Target, the FKBP-type PPIase domain of Dictyostelium discoideum FK506-binding protein 5: GDRVSIKYAGWLENNQRVGSLFDSNLQSETPFRFVVGEGKVIKGWDLGVIGMRKSAKRILVIPSELAYGKKGHSTIPPNTNLIFDLEVTGSK

Starting binder, a nanobody (VHH): QVQLQESGGGLVQAGGSLRLSCTTSGFTSTIRILSWFRQAPGEEREFVGEIALFGGSPRYADSVKGRFTISRDNAKNTFYLQMNSLKTEDTAVYYCARLPSPAALAREENYDPWGQGTQVTVSS

In silico complex, binder last:
């Protein structure tokens, strides 16, 4: 239920290794903000940020089923796991 | 904040071309995906195409693939929708919209902001 502010970098997982970077907001003027658990983001994020406080960092390895699944999305291929390095820069 | 403003709409004969612009200002680095939508009278908004800022080719709806091209001019903070071989069914209000993260679900309600729209009318 909390609103979180996130700085992140995200990579495709390729053969159980870190693959290509597909996005990062580390150079963005403001972090990305969302309310946790409202289904506005991929499910892996809604689940993976639970309990993170300001300044917390996590590496999330998100199976494709909790991301974009069989369909993929834009630059993310079907059936592709994702790796995110997330920092919560603000909460509430 | 990010502001988006479309321009370049107008009246064009079938078979013709138009280039739409989406001029961006403010916190433009928060634009991770820029998408074009259109809405004909009495219809729901229809996805047209999008460009992701970290690579990959633009992606297009089947109805416009091969006819429309999305590009970006970083120096001008502007995205373009080049529309060629226009058909009467392309008549609609065209919108650009920001998705602030690829982690955000690509659903209409998650795009924010939207531009105000620009009318494209294709006459036979």
């Amino acid at each position: 239920g909390d609103r979180v502010s996130i700085k992140y970098a995200g990579w495709l997982e390729n053969n159980q290794r870190v693959g290509s970077l597909f996005d990062s907001n580390l150079q963005s003027e403001t972090p990305f903000r969302f309310v946790v658990g409202e289904g506005k983001v991929i499910k892996g994020w809604d689940l993976g940020v639970i309990g993170m406080r300001k300044s917390a960092k996590r590496i999330l390895v998100i199976p494709s089923e909790l991301a974009y699944g069989k369909k993929g999305h834009s630059t993310i291929p079907p059936n592709t796991n994702l790796i995110f390095d997330l920092e919560v820069t603000g909460s509430k | 904040q990010v502001q988006l403003q479309e321009s370049g709409g107008g009246l064009v004969q079938a078979g013709g071309s138009l280039r739409l612009s989406c001029t961006t200002s403010g916190f433009t680095s928060t634009i991770r995906i820029l998408s074009w939508f259109r809405q004909a009278p009495g219809e729901e908004r229809e996805f047209v195409g999008e460009i992701a800022l970290f690579g990959g080719s633009p992606r297009y709806a089947d109805s416009v693939k091969g006819r429309f091209t999305i590009s970006r001019d970083n120096a001008k903070n502007t995205f373009y929708l080049q529309m060629n071989s226009l058909k009467t069914e392309d008549t609609a209000v065209y919108y650009c919209a920001r998705l602030p993260s690829p982690a955000a679900l690509a659903r209409e309600e998650n795009y924010d902001p939207w531009g105000q729209g620009t009318q494209v009318t294709v006459s036979s």

The site spans the target's strand residues Tyr8, Phe22, Asp23 and Phe32, helical Trp45 and several loops. The nanobody's CDR3 supplies most of the contacts, from Pro100 to Leu105. CDR1 reaches the target's Asp23, Ser24, Glu29, Thr30 and His73, while CDR2 rests on its Phe22 and Asp23.

Numbering is sequential along each chain and follows no antibody scheme. Each candidate makes one change to the incumbent, the best binder so far. All structures and shifts in binding are computed, not measured.

## Candidate 1: Ser101Asn

The Ser101Asn variant is predicted to bind the target worse. In CDR3, Ser101 hydrogen-bonds to the target's Tyr8 and packs against both that ring and target Phe32. The variant has no reliable pose, but a longer amide may be unable to reproduce the hydroxyl's geometry.

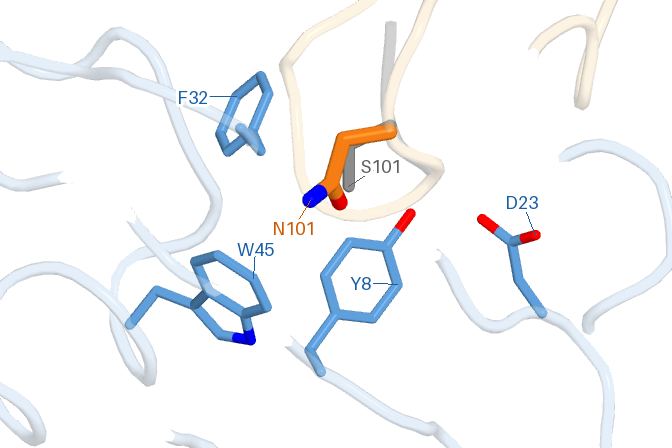
Ser101Asn, with the old side chain gray, the new one orange, and target Tyr8, Asp23, Phe32 and Trp45 blue. These views use one predicted model apiece and draw its polar contacts as dashes; only those that persist from model to model count as bonds in the text.

## Candidate 2: Leu99Ile

Predicted affinity for the Leu99Ile variant goes down. Leu99 in CDR3 only grazes the target's His73, and the variant cannot be placed with confidence, so contacts do not explain the loss. Branching nearer the backbone might disturb the loop.

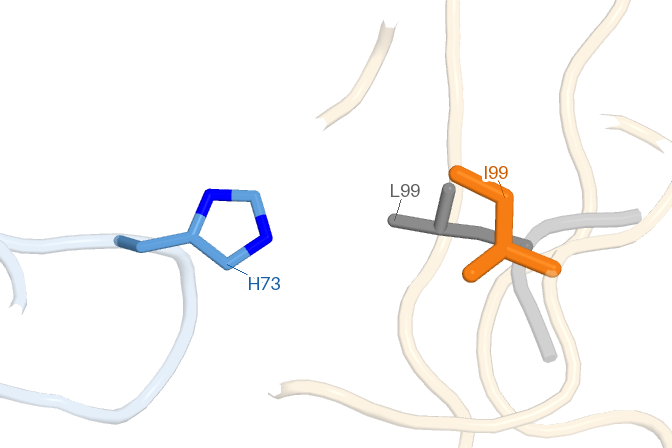
Leu99Ile with target His73.

## Candidate 3: Ala104Arg

Modelled affinity after Ala104Arg stands below that of the incumbent. Ala104 in CDR3 sets its methyl group against the target's Phe32. Where arginine would sit is uncertain, but a long, charged side chain plausibly suits this nonpolar contact poorly.

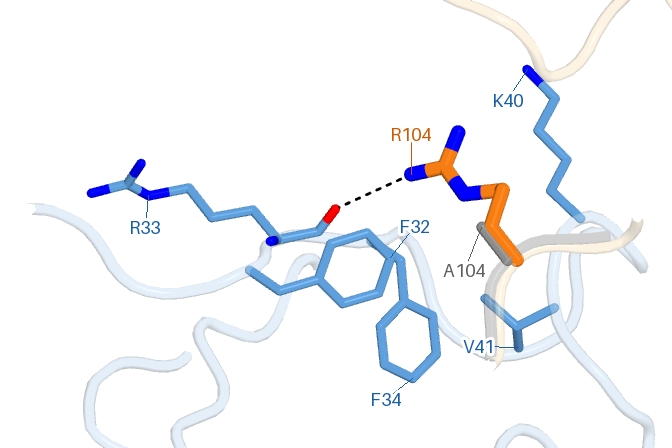
Ala104Arg with target Phe32, Arg33, Phe34, Lys40 and Val41.

## Candidate 4: Ala103Leu

When Ala103Leu is introduced into the incumbent, predicted binding is weakened. Ala103 in CDR3 makes a backbone-to-backbone hydrogen bond with the target's Ile42 and touches its Trp45. No dependable structure emerges; leucine's bulk may push the two backbones apart.

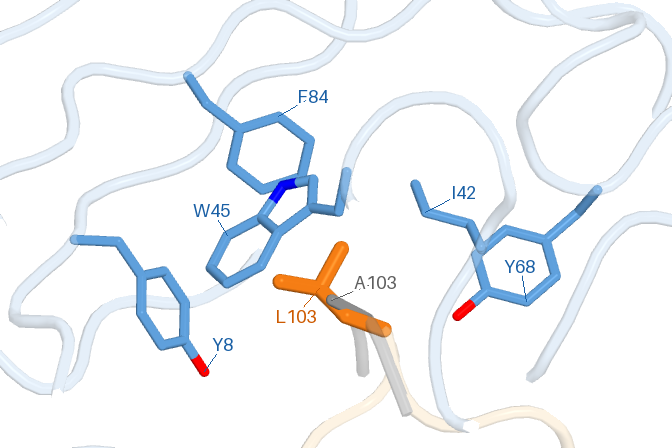
Ala103Leu with target Tyr8, Ile42, Trp45, Tyr68 and Phe84.

## Candidate 5: Ser101Phe

Ser101Phe is expected to weaken affinity for the target. It removes the hydroxyl that bonds to target Tyr8 and puts a large ring in its place. The pose is unresolved, but aromatic neighbours alone do not seem to make this a good place for phenylalanine.

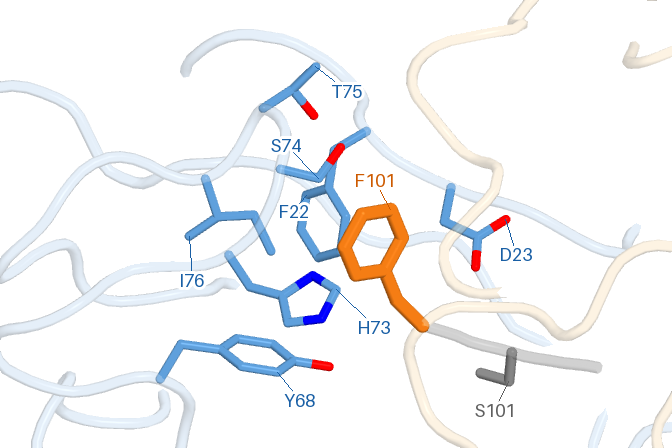
Ser101Phe with target Phe22, Asp23, Tyr68 and His73 through Ile76.

## Candidate 6: Arg32Phe

The Arg32Phe variant binds the target worse in the prediction. Arg32 in CDR1 forms a salt bridge with the target's Asp23 and a hydrogen bond to the backbone of its Ser24. A phenyl ring can supply neither, a likely cause of the loss, though the new arrangement is uncertain.

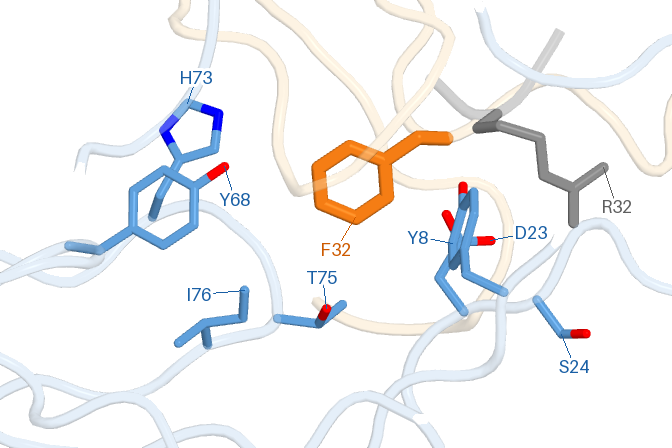
Arg32Phe with target Tyr8, Asp23, Ser24, Tyr68, His73, Thr75 and Ile76.

## Candidate 7: Asn110Asp

Predicted affinity for the Asn110Asp variant falls. Asn110 in CDR3 lightly brushes the target's Lys40. A negative charge near lysine looks attractive, but aspartate also gives up the amide's ability to donate a hydrogen bond. Without a trustworthy pose the cause stays open, and the starting design remains the incumbent.

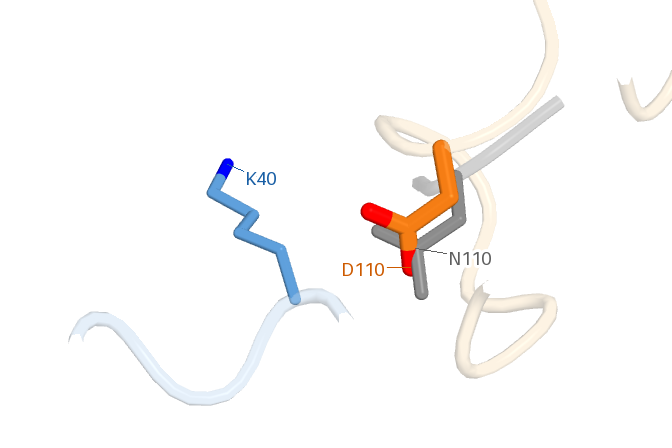
Asn110Asp with target Lys40.

## Candidate 8: Phe54Leu

Computed affinity after Phe54Leu stands far above that of the incumbent. Phe54 in CDR2 lies against the target's Phe22 and Asp23; leucine keeps both contacts and adds target Leu21. Elsewhere, the binder's Glu50 gains packing against target Ser74 and a hydrogen bond to its backbone. A branched aliphatic group may fit this surface better than a flat ring. The change is carried forward.

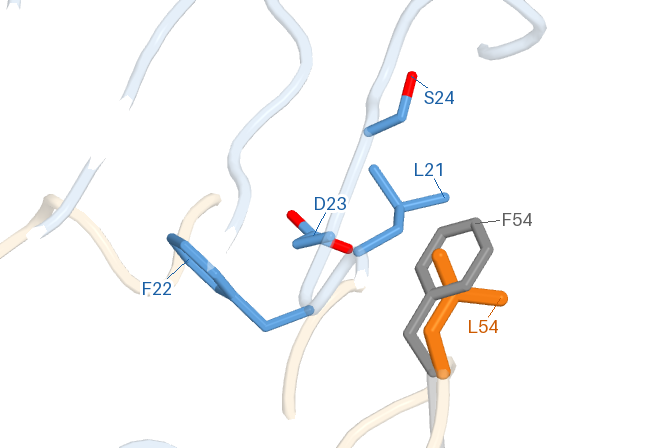
Phe54Leu with target Leu21, Phe22, Asp23 and Ser24.

## Candidate 9: Pro102Leu

When Pro102Leu enters the incumbent, predicted binding is improved. Pro102 in CDR3 packs against the target's Phe22 and Asp23, and its backbone hydrogen-bonds to target Tyr68. Leucine retains all this and adds a backbone hydrogen bond to Asp23, probably through the amide hydrogen that proline lacks. The binder's Glu50 loses its new hydrogen bond and packing with target Ser74, apparently an affordable cost. Leu102 joins Leu54 in the incumbent.

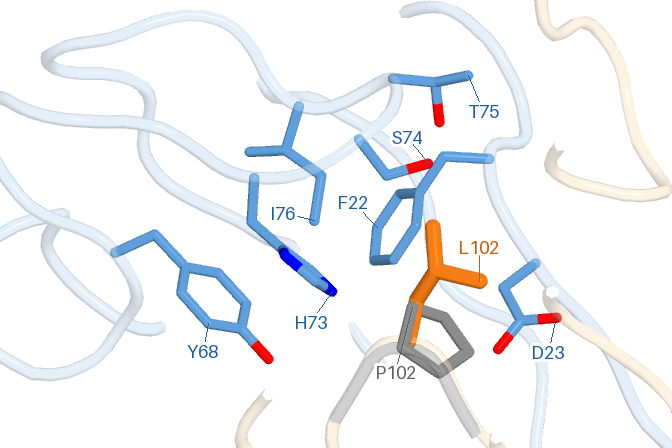
Pro102Leu with target Phe22, Asp23, Tyr68 and His73 through Ile76.

## Candidate 10: Arg59His

Arg59His leaves predicted affinity about as it is. Arg59 in CDR2 has only marginal contact with the target's Ser74, and histidine makes no lasting contact. The binder's Leu105 also stops packing against target Tyr68, without evident penalty. Position 59 appears peripheral, and the incumbent keeps arginine.

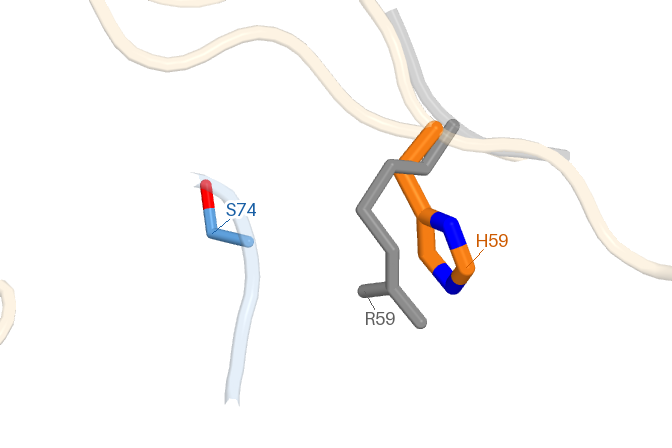
Arg59His with target Ser74.

## Candidate 11: Ser101Gly

The Ser101Gly variant is predicted to bind the target far worse. Glycine loses the hydrogen bond to target Tyr8 and only skims the target's Tyr8, Asp23 and Phe32. CDR1 shifts its contacts too: binder Arg32 picks up target Tyr8 and packs against target Ser24 and Asn25, while binder Phe27 loses target Thr30 and binder Ser29 loses hydrogen bonds to target Ser28 and Glu29. Smallness alone seems insufficient at 101, where serine may help hold both loops in register.

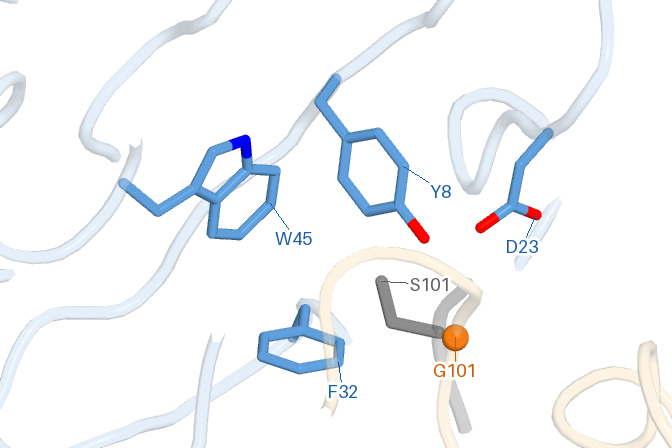
Ser101Gly with target Tyr8, Asp23, Phe32 and Trp45.

## Candidate 12: Ala103Phe

Predicted affinity for the Ala103Phe variant drops sharply. Alanine fits against the target's Trp45 while bonding to the backbone of its Ile42; phenylalanine yields no credible placement. Together with the leucine result, this suggests room for only a small side chain.

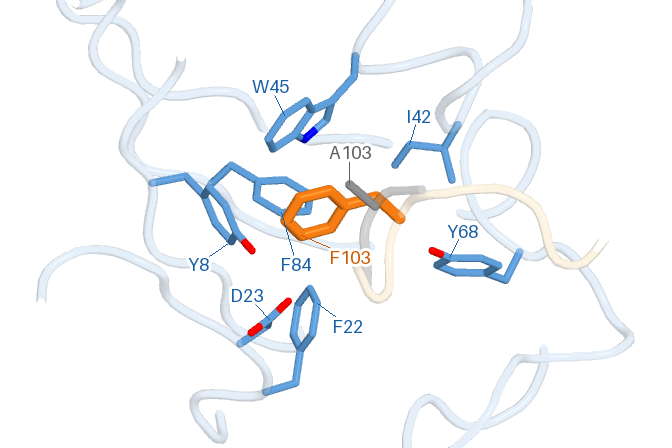
Ala103Phe with target Tyr8, Phe22, Asp23, Ile42, Trp45, Tyr68 and Phe84.

## Candidate 13: Ser101Met

Modelled affinity after Ser101Met stands far below that of the incumbent. Methionine is flexible, but it is longer than serine and has no hydroxyl to offer target Tyr8. Either difference could matter, as the complex is too uncertain to separate them.

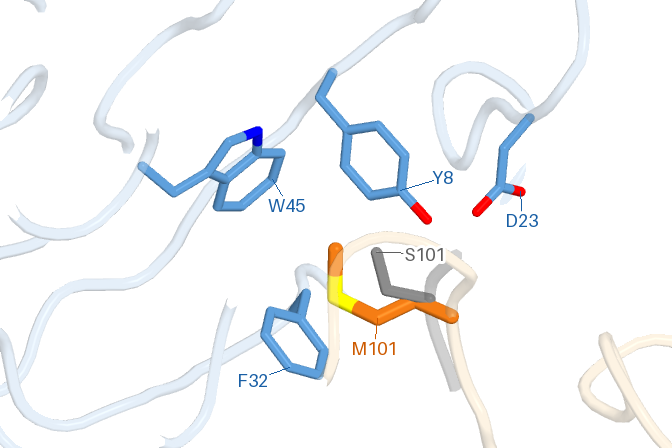
Ser101Met with target Tyr8, Asp23, Phe32 and Trp45.

## Candidate 14: Ala104Val

With Ala104Val introduced, computed binding is improved. In the current incumbent, Ala104 contributes a backbone hydrogen bond to target Tyr68. Valine keeps it and adds packing against the target's Phe32 and Lys40. Binder Ala103 now also packs against target Ile42, although binder Ser29 loses a backbone hydrogen bond to target Ser28. A compact nonpolar group seems to fill space that arginine could not use well. Val104 is carried forward.

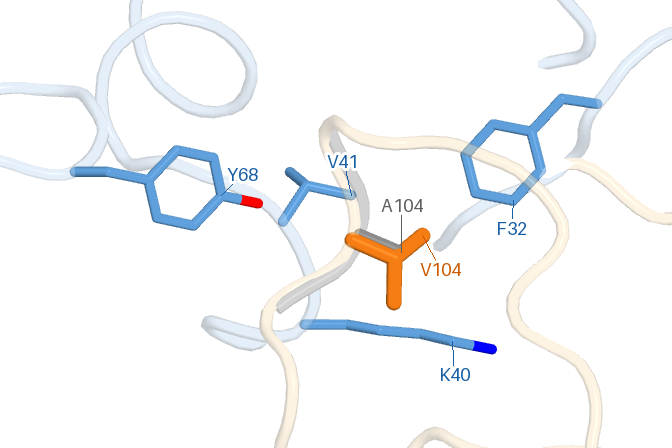
Ala104Val with target Phe32, Lys40, Val41 and Tyr68.

## Candidate 15: Pro100Val

Pro100Val greatly weakens predicted affinity. Pro100 in CDR3 rests on the target's Phe32, and the variant has no well-defined pose. Since valine is also nonpolar and similar in size, proline's ring shape or its restraint on the backbone may be what counts.

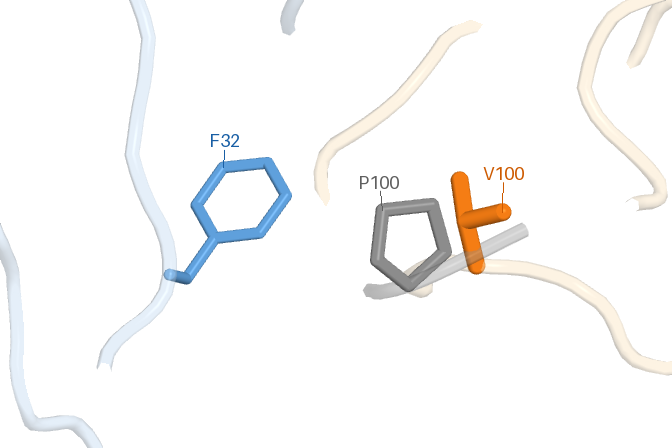
Pro100Val with target Phe32.

## Candidate 16: Glu50Thr

The Glu50Thr variant is expected to bind the target far worse. Glu50 in CDR2 hardly reaches the target's His73 and Ser74, whereas threonine packs against Ser74, so local contacts do not explain the loss. Farther away, binder Arg32, Ser101 and Ala103 lose packing against target Asp23, Tyr8 and Ile42, respectively. Arg32 gains the same contacts with target Tyr8, Ser24 and Asn25 as in Ser101Gly, which may signal a less favorable seating of the nanobody.

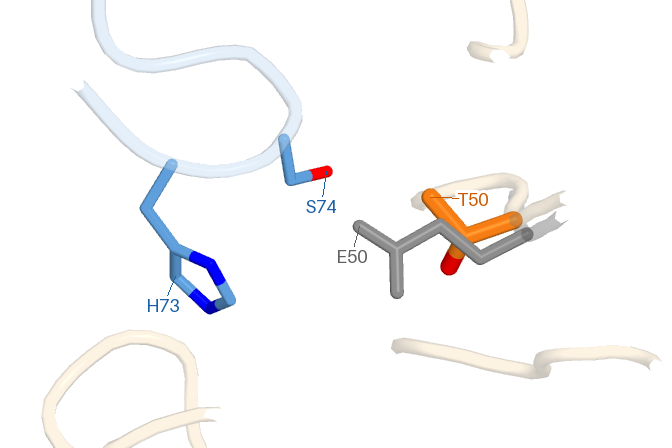
Glu50Thr with target His73 and Ser74.

## Candidate 17: Ala106Pro

Predicted affinity for the Ala106Pro variant goes up. Ala106 in CDR3 just brushes the target's His73, while proline packs against it. The ring offers more nonpolar surface and may also steady the loop in its bound shape. Pro106 joins the incumbent.

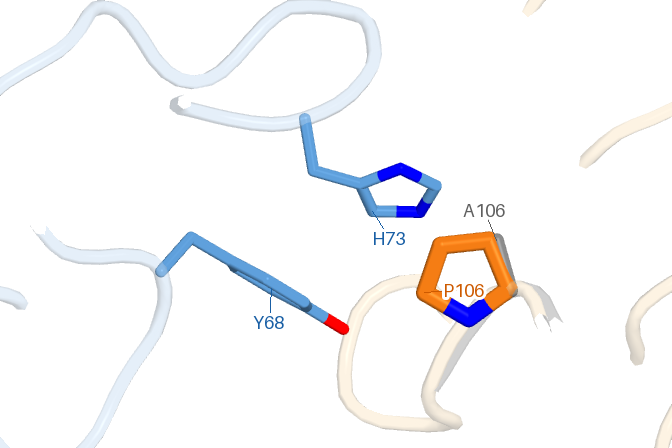
Ala106Pro with target Tyr68 and His73.

## Candidate 18: Ser101Asp

Computed affinity after Ser101Asp stands far below that of the incumbent. Serine still bonds to the target's Tyr8 and touches its Phe32, while aspartate cannot be positioned reliably. Burying a carboxylate among aromatic rings, near target Asp23, would probably be costly.

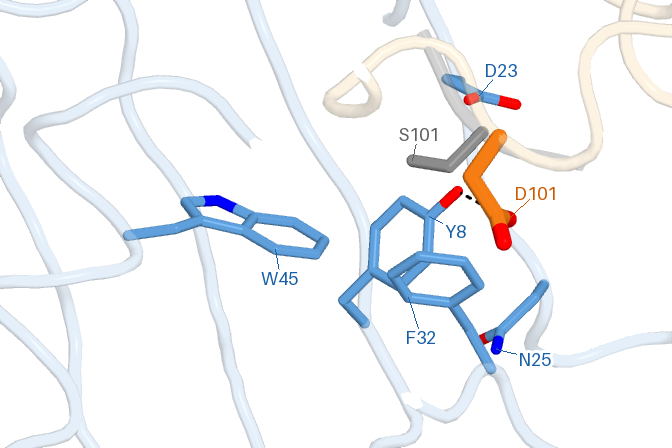
Ser101Asp with target Tyr8, Asp23, Asn25, Phe32 and Trp45.

## The resulting design

The best design carries Phe54Leu + Pro102Leu + Ala104Val + Ala106Pro. It is predicted to bind far better than the start, and its interface is modelled with confidence.

Final sequence: QVQLQESGGGLVQAGGSLRLSCTTSGFTSTIRILSWFRQAPGEEREFVGEIALLGGSPRYADSVKGRFTISRDNAKNTFYLQMNSLKTEDTAVYYCARLPSLAVLPREENYDPWGQGTQVTVSS

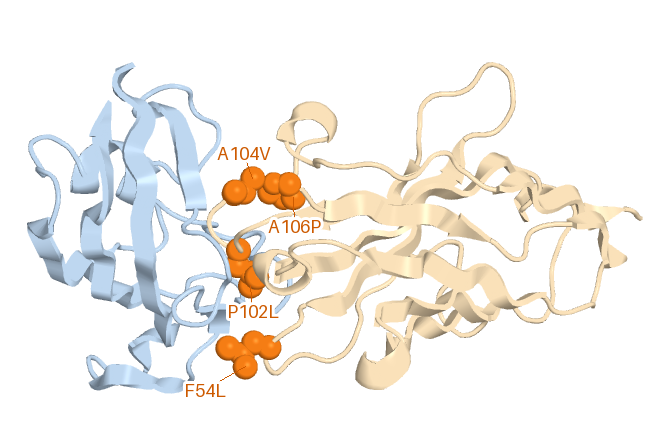
The whole final complex, with the target pale blue, the binder pale orange and the side chains that differ from the start as orange spheres.

## What this target wants

The predictions favor a closely fitted CDR3 held by backbone hydrogen bonds, from binder residues 102 to 105 to the target's Asp23, Lys40, Ile42 and Tyr68. Within that loop, they favor proline at 100 against target Phe32, serine's small hydroxyl at 101 for target Tyr8, and alanine at 103 against target Trp45. Binder Leu105, never varied, covers the target's Lys40 to Ile42.

The predicted gains come from moderately sized nonpolar residues: leucines at 54 and 102 over target Phe22 and Asp23, valine at 104 against target Phe32 and Lys40, and proline at 106 against target His73. Around them, the predictions favor keeping the binder's Arg32 for its salt bridge, along with Leu99, Glu50 and Asn110, whose light contacts when tested understate their apparent importance.

They count against replacing the binder's Ser101 or Pro100, adding bulk at 103, or placing a long, charged side chain at 104.